Biochemist: The target is a putative quinol monooxygenase from an unclassified Pseudomonas: MSNAVHLLATLHAHPGHGPTLEAALRQLVPASRAEAGCLQYELHQDRDTPERFYMLEIWRSAAALEHHRQTEHFLRFGREHGHLLANFKLTYHTPLA

The starting antibody Fv, numbered sequentially along each chain, is: VH: EVQLVESGGGLVQPGGSLRLSCAASGFTFSDAIIHWVRQAPGKGLEWVGLIAPEDGSAIYDPKFQDRATISADNSKNTAYLQMNSLRAEDTAVYYCARQEGTFLLYWGQGTLVTVSS VL: DIQMTQSPSSLSASVGDRVTITCRASRDVFNFLNWYQQKPGKAPKVLIYYGDNLAEGVPSRFSGSGSGTDYTLTISSLQPEDFATYYCLQNYETPRTFGQGTKVEIK

Folding the sequences together gives this model.
């Protein structure tokens, strides 16, 4: 687990597109969790900004994350739903506790 | 300190083959993602492919997939690029690089492959 | 494949100038866009990753911006050591693809 990759994806929908983005993200969750390298994949919504979503992710290794980025469900999300995103940011982080 | 050192370049004839090595040190090789990138003289950078040494899986630019093999030997902390059916347009400096997050942070010095008769 | 088009292909500028280089992707790359600097005879060096993050040890005169298909590298005050060729790279899908490069010459 010392080589696990922790990242936070922040996804912000264009105004009025929050529910559509949420539905798309909800479909991405079970496919991502089914990957052998996925240790955590949790979808969260910002409490004050309903069009903003977070994916809390832990992957067992850099290789596992690379495999995730090559899956059809990851790439299809970008192709079919990327237009909903006003902003998308990845933050890599180190667990301290 | 993290180091990558390419070797195995040189002069080859068209139609020939060669195997380039990327010797790694200063990090846990099996946990990394190693890329191969090439650059023809006076030209831009071109991605060839990558390998995950943990499970040996490799991903290629399709234009190379029928004649390139990327592999790794974890016991030697070394990644390899095997190129077959070499052509003049394969003349390039070949780099290996280690991925950090979403970018290539550590690069080797490159090894020159010259394909000419 | 996602094609990356850099503009301009070359430029000349004076020390202290503000330099802007653009990179346009043929499809959205979702900020999986890096900028590299390459000096003659050397391996590339990352400047900016994930669209707008400054890599460690890179001078603050370098910055990245953009989203979607349009990305920009800015050098706020060009220095003599910034003579180099600059490349963008999309790291969203396979194959990864570089822009054709922008050569910056110091006058």

Structural biologist: All the structures and outcomes here are computed predictions, not measurements.

Biochemist: What happens in the first trial, with light-chain F32H and Y50K?

Structural biologist: The pair is predicted to be very harmful. In the starting design, light-chain Phe32 lies against target Arg69, Phe88 and Leu90. Light-chain Tyr50 covers target Phe88, Lys89 and Leu90 and hydrogen-bonds to that strand's backbone. The variant cannot be placed reliably on the target. Both large rings probably suit this partly hydrophobic surface, but the mutations' effects cannot be separated.

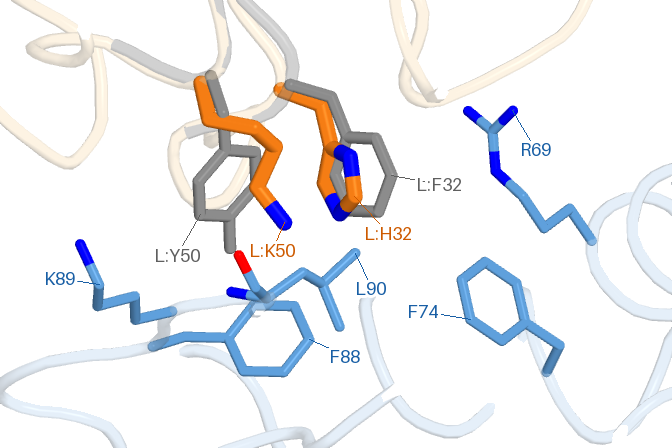
Light-chain F32H and Y50K are overlaid on the earlier pose near target Arg69, Phe88 and Leu90, with old side chains gray, new ones orange and target residues blue. These views use one predicted model apiece and draw its polar contacts as dashes; a bond that most other predictions lack is treated as absent in the text.

Biochemist: What about light-chain Y92P?

Structural biologist: That is predicted to be harmful. The tyrosine, in CDR-L3, rests against the target helix at Phe74 and Leu75. With proline the pose shifts, and the residue meets target Leu85 and Phe88, forming a backbone hydrogen bond with the latter. Meanwhile, the light-chain Asn91 backbone loses its hydrogen bond to target Arg69. The new contacts apparently do not repay those given up.

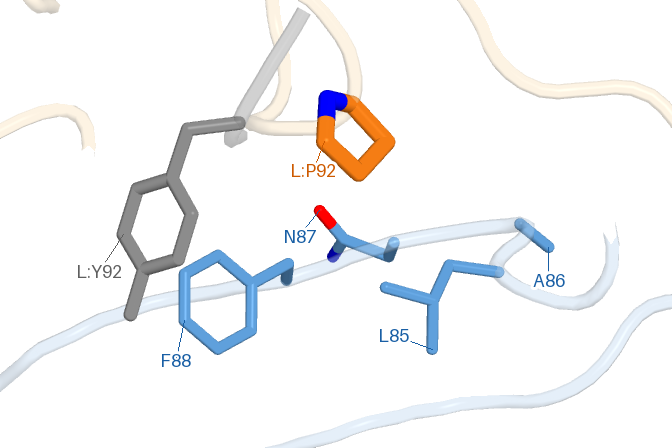
Light-chain Y92P is shown in the new pose, with the old binder overlaid, near target Leu85 and Phe88.

Biochemist: How does heavy-chain I33F fare?

Structural biologist: It is predicted to be severely harmful. This CDR-H1 isoleucine touches target Ala62, and with phenylalanine no dependable binding arrangement emerges. I infer that there is too little room against the helix for a ring.

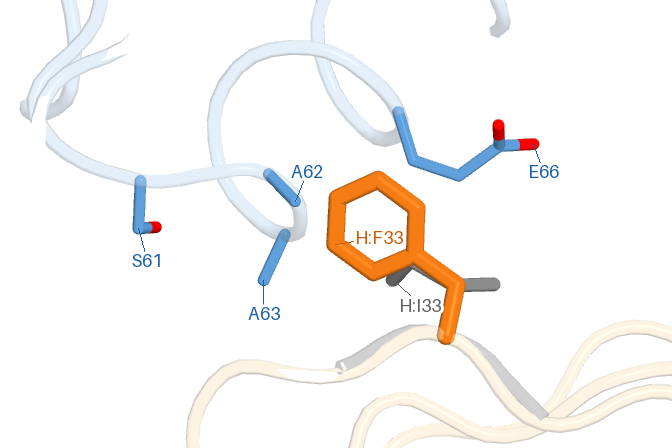
Heavy-chain I33F is overlaid on the earlier pose beside target Ala62, Ala63 and Glu66.

Biochemist: And light-chain F32S together with Y92N?

Structural biologist: Together they are predicted to be very harmful. Small polar side chains replace the ring facing target Arg69, Phe88 and Leu90 and the ring facing target Phe74 and Leu75, and the antibody's position becomes uncertain. Lost hydrophobic coverage is a plausible cause, though neither mutation can be singled out.

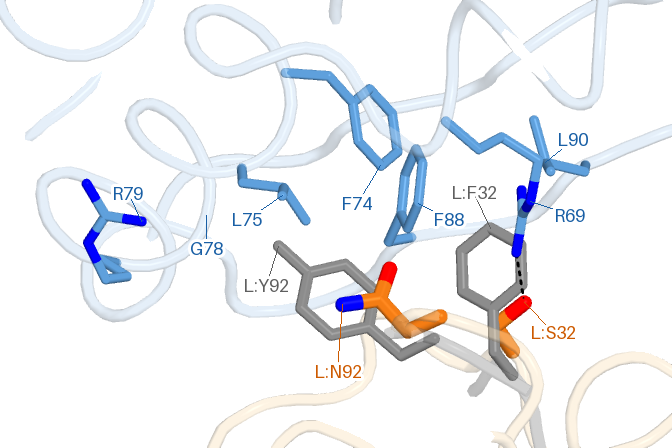
Light-chain F32S and Y92N appear with target Arg69, Phe74, Leu75, Phe88 and Leu90.

Biochemist: What does light-chain T94I do?

Structural biologist: This mutation is predicted to be strongly harmful. The CDR-L3 threonine hydrogen-bonds to target Gln70, and the variant yields no trustworthy pose. Isoleucine keeps the branching but adds bulk and lacks the hydroxyl, so the site seems to prefer a small polar partner.

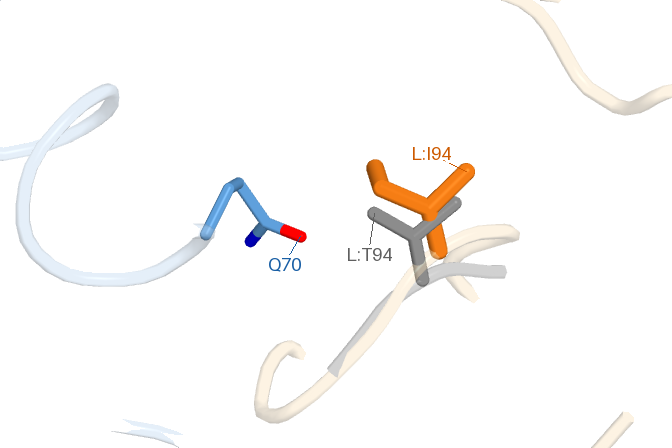
Light-chain T94I is shown beside target Gln70.

Biochemist: Suppose a charge is reversed, with heavy-chain E54K?

Structural biologist: The reversal is predicted to be very harmful. The CDR-H2 glutamate forms a salt bridge with target Arg60, hydrogen-bonds to target Ser61 and touches target Ala63. With lysine, the prediction fails to settle on a convincing complex, perhaps because the new positive charge repels that arginine.

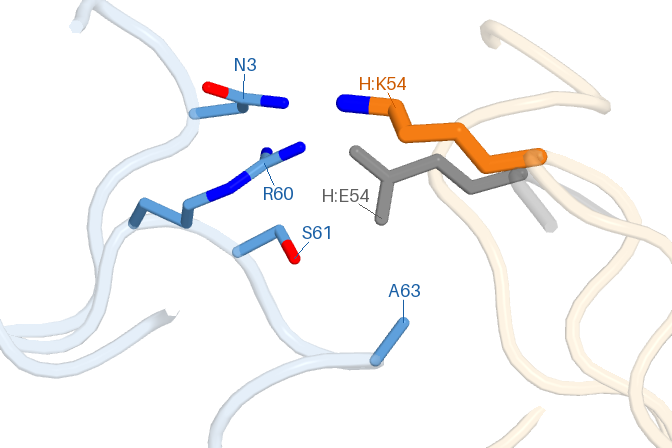
Heavy-chain E54K is overlaid on the earlier pose near target Arg60, Ser61 and Ala63.

Biochemist: What comes of heavy-chain T102D?

Structural biologist: It is predicted to be helpful, and this variant replaces the starting design as the running best. The CDR-H3 threonine simply leans on target Tyr92. Aspartate keeps that contact, adds a hydrogen bond to the same tyrosine and forms a salt bridge with target Arg69. The gain probably comes from a short carboxylate satisfying both neighbors at once.

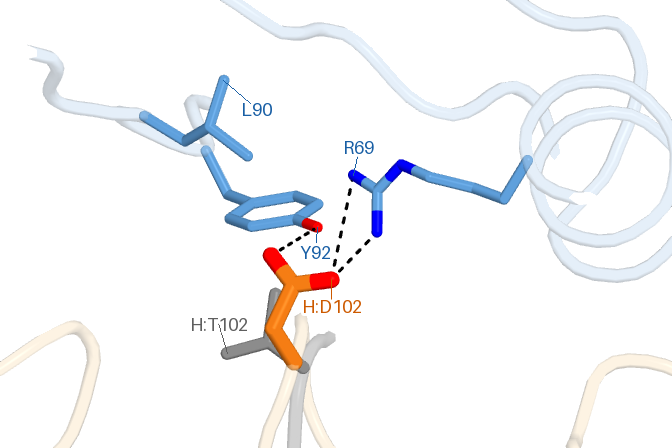
Heavy-chain T102D appears with target Arg69, Leu90 and Tyr92.

Biochemist: On that background, what about light-chain Y92Q?

Structural biologist: Glutamine there is predicted to be very harmful. In the running best, light-chain Tyr92 lies against target Phe74 and Leu75 and hydrogen-bonds to the latter's backbone. Glutamine only grazes target Arg69, and a hydrogen bond gained between heavy-chain Ser57 and target His67 does not compensate. Alongside the proline and asparagine variants, this suggests that the broad ring matters.

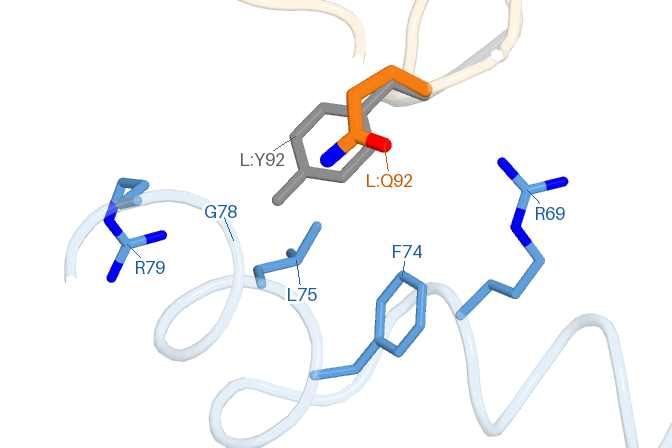
Light-chain Y92Q is shown with target Arg69, Phe74 and Leu75.

Biochemist: How does heavy-chain E54S compare?

Structural biologist: It is predicted to be harmless, with no real gain, so glutamate stays. In the running best, that glutamate hydrogen-bonds to target Ser61 but shows no salt bridge, while serine just brushes target Ala63. The negative charge therefore looks dispensable, and lysine's trouble more likely comes from its positive charge or length.

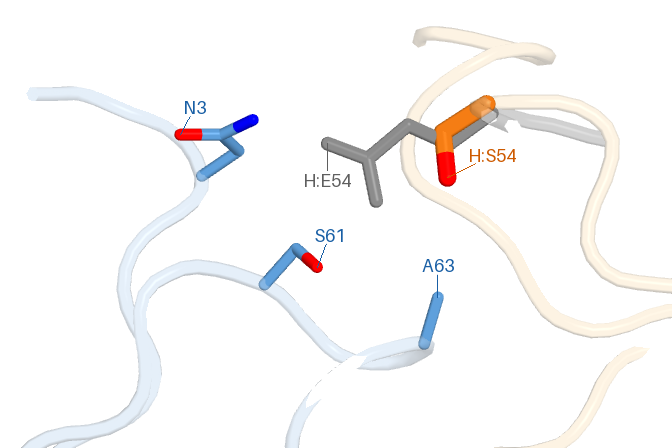
Heavy-chain E54S appears near target Asn3, Ser61 and Ala63.

Biochemist: Take heavy-chain D102V with light-chain N53W. What follows?

Structural biologist: The combination is predicted to be severely harmful. Valine still touches target Tyr92 but gives up the hydrogen bond to it and the salt bridge to target Arg69. In CDR-L2, tryptophan lies against target Lys89, which asparagine hardly reaches. Light-chain Tyr50 gains a hydrogen bond to the target Leu90 backbone, while light-chain Tyr92 loses its bond to target Leu75. I suspect the missing carboxylate, but the tryptophan could contribute.

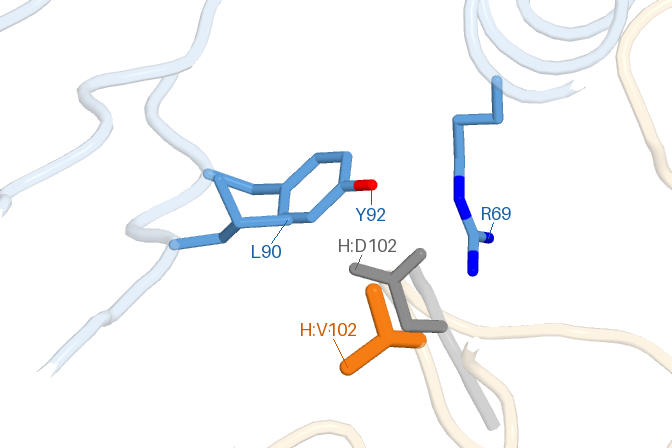
Heavy-chain D102V is shown with target Arg69, Leu90 and Tyr92.

Biochemist: What about heavy-chain D55H and Q99N?

Structural biologist: They are predicted to be harmful as a pair. In the running best, heavy-chain Asp55 has marginal contact with target Ala63, as heavy-chain Gln99 does with target Glu66. Neither replacement keeps a consistent contact. Such faint losses do not really explain the result.

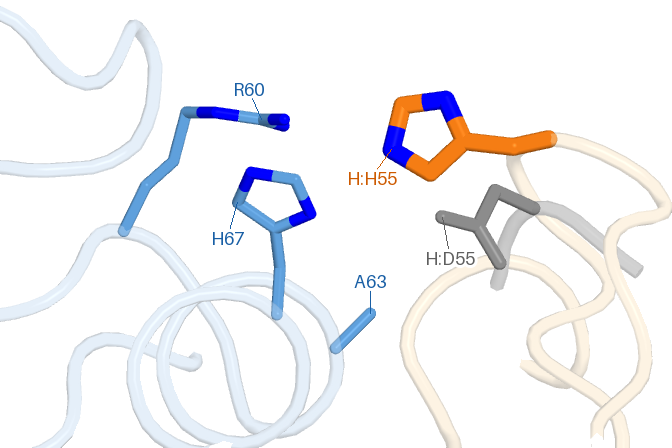
Heavy-chain D55H appears near target Arg60, Ala63 and His67.

Biochemist: And a larger ring, with light-chain F30W?

Structural biologist: That is predicted to be harmless, but no improvement, and it is not carried forward. The CDR-L1 phenylalanine lies over target Gly78 and Gly82, where the absence of side chains exposes the helix backbone. Tryptophan covers the same glycines and also reaches target Leu85. The patch seems to accept extra bulk without rewarding it.

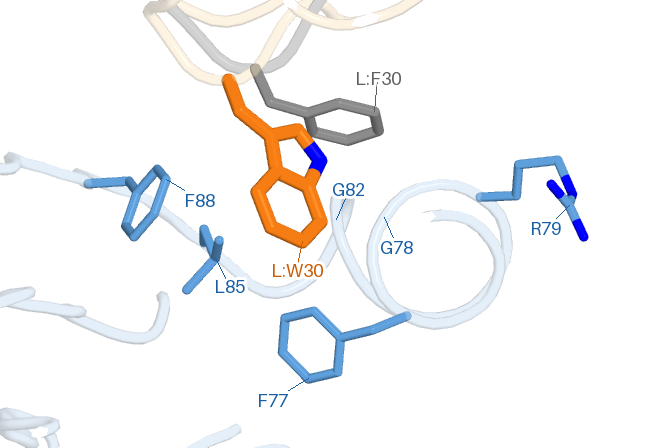
Light-chain F30W is shown with target Gly78, Gly82 and Leu85.

Biochemist: How does the trial of heavy-chain E54P with light-chain R96Y turn out?

Structural biologist: These mutations are predicted to be harmful together. Proline loses the hydrogen bond to target Ser61. In CDR-L3, tyrosine trades arginine's salt bridge with target Glu66 for hydrogen bonds to target Glu66 and Gln70. Nearby contacts rearrange: for example, heavy-chain Ile33 meets target Glu66, while heavy-chain Ile59 leaves target Gln70. The cost could lie in the lost charge pair, in proline constraining its loop, or in both.

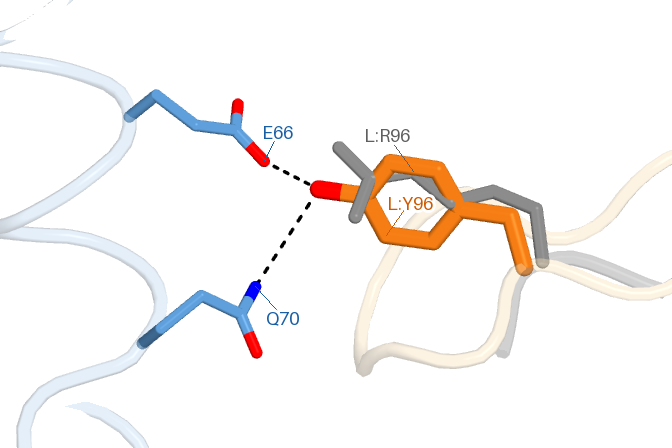
Light-chain R96Y appears beside target Glu66 and Gln70.

Biochemist: What does heavy-chain G101E do?

Structural biologist: It is predicted to be very helpful and joins the running best. The CDR-H3 glycine scarcely reaches target Tyr92, whereas glutamate supplies a side chain that rests against it. Heavy-chain Ile59 also gains contact with target Glu66, and light-chain Tyr92 loses its hydrogen bond to target Leu75. Filling space or stiffening the loop may help, but no new salt bridge appears, and the contacts only partly explain so large a gain.

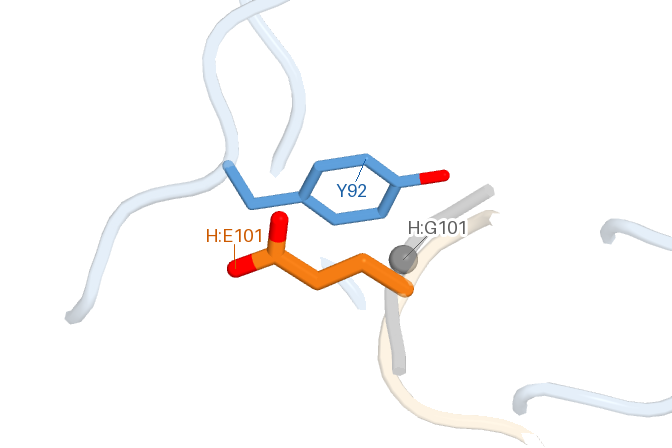
Heavy-chain G101E is shown beside target Tyr92.

Biochemist: And light-chain F30L with N31I?

Structural biologist: The pair is predicted to be helpful, and both are kept. Leucine retains phenylalanine's contacts with target Gly78, Gly82 and Phe88, though not Leu85. Isoleucine exchanges asparagine's hydrogen bond to the target Phe88 backbone for nonpolar contact with that residue. Light-chain Phe32 now reaches target Phe74, and light-chain Tyr92 meets target Gly78 and regains its bond to target Leu75. In return, light-chain Tyr50 loses its bond to target Phe88 and its contact with target Lys89, and heavy-chain Ile59 leaves target Glu66. CDR-L1 may fit the hydrophobic patch more snugly, but neither mutation can take the credit alone.

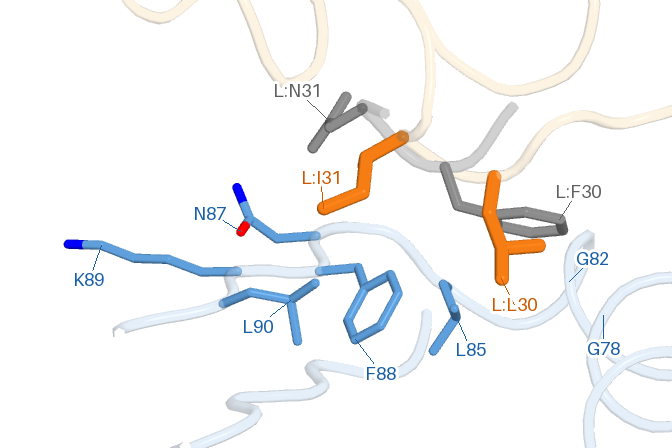
Light-chain F30L and N31I appear with target Gly78, Gly82, Leu85 and Phe88.

Biochemist: Which design is best overall?

Structural biologist: The one carrying heavy-chain G101E and T102D with light-chain F30L and N31I. It is predicted to be far better than the start, with a confidently modelled interface. Its sequence is: VH: EVQLVESGGGLVQPGGSLRLSCAASGFTFSDAIIHWVRQAPGKGLEWVGLIAPEDGSAIYDPKFQDRATISADNSKNTAYLQMNSLRAEDTAVYYCARQEEDFLLYWGQGTLVTVSS VL: DIQMTQSPSSLSASVGDRVTITCRASRDVLIFLNWYQQKPGKAPKVLIYYGDNLAEGVPSRFSGSGSGTDYTLTISSLQPEDFATYYCLQNYETPRTFGQGTKVEIK

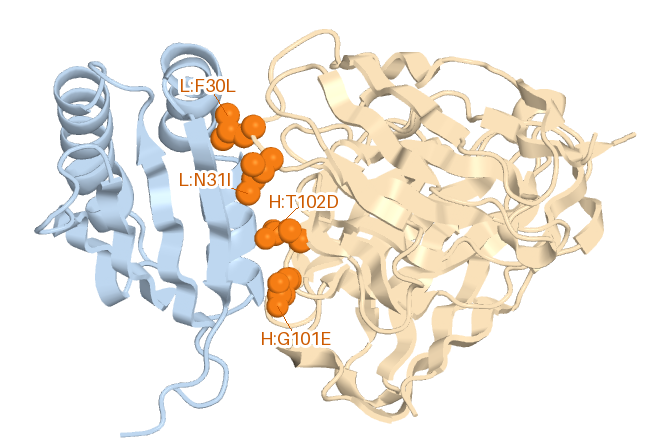
The whole final complex shows the target in pale blue and the binder in pale orange, with side chains that differ from the start as orange spheres.

Biochemist: So what does this target want from a binder?

Structural biologist: The predictions favor heavy-chain Glu101 against target Tyr92, and heavy-chain Asp102 engaging both that tyrosine and target Arg69. Across the target surface from Phe74 to Leu90, they favor aliphatic side chains at light-chain positions 30 and 31, judged as a pair, and rings at light-chain 32, 50 and 92. The evidence for rings is clearest at light-chain Tyr92, since the others change only in combinations.

Along the target helix bearing Glu66 and Gln70, they favor light-chain Thr94 as a small hydrogen-bonding partner and, less certainly, light-chain Arg96 as a countercharge. Heavy-chain position 54 tolerates serine as well as glutamate. The predictions argue against lysine there, a bulky ring at heavy-chain 33, isoleucine at light-chain 94, and exchanging the rings at light-chain 32, 50 and 92 for more polar side chains.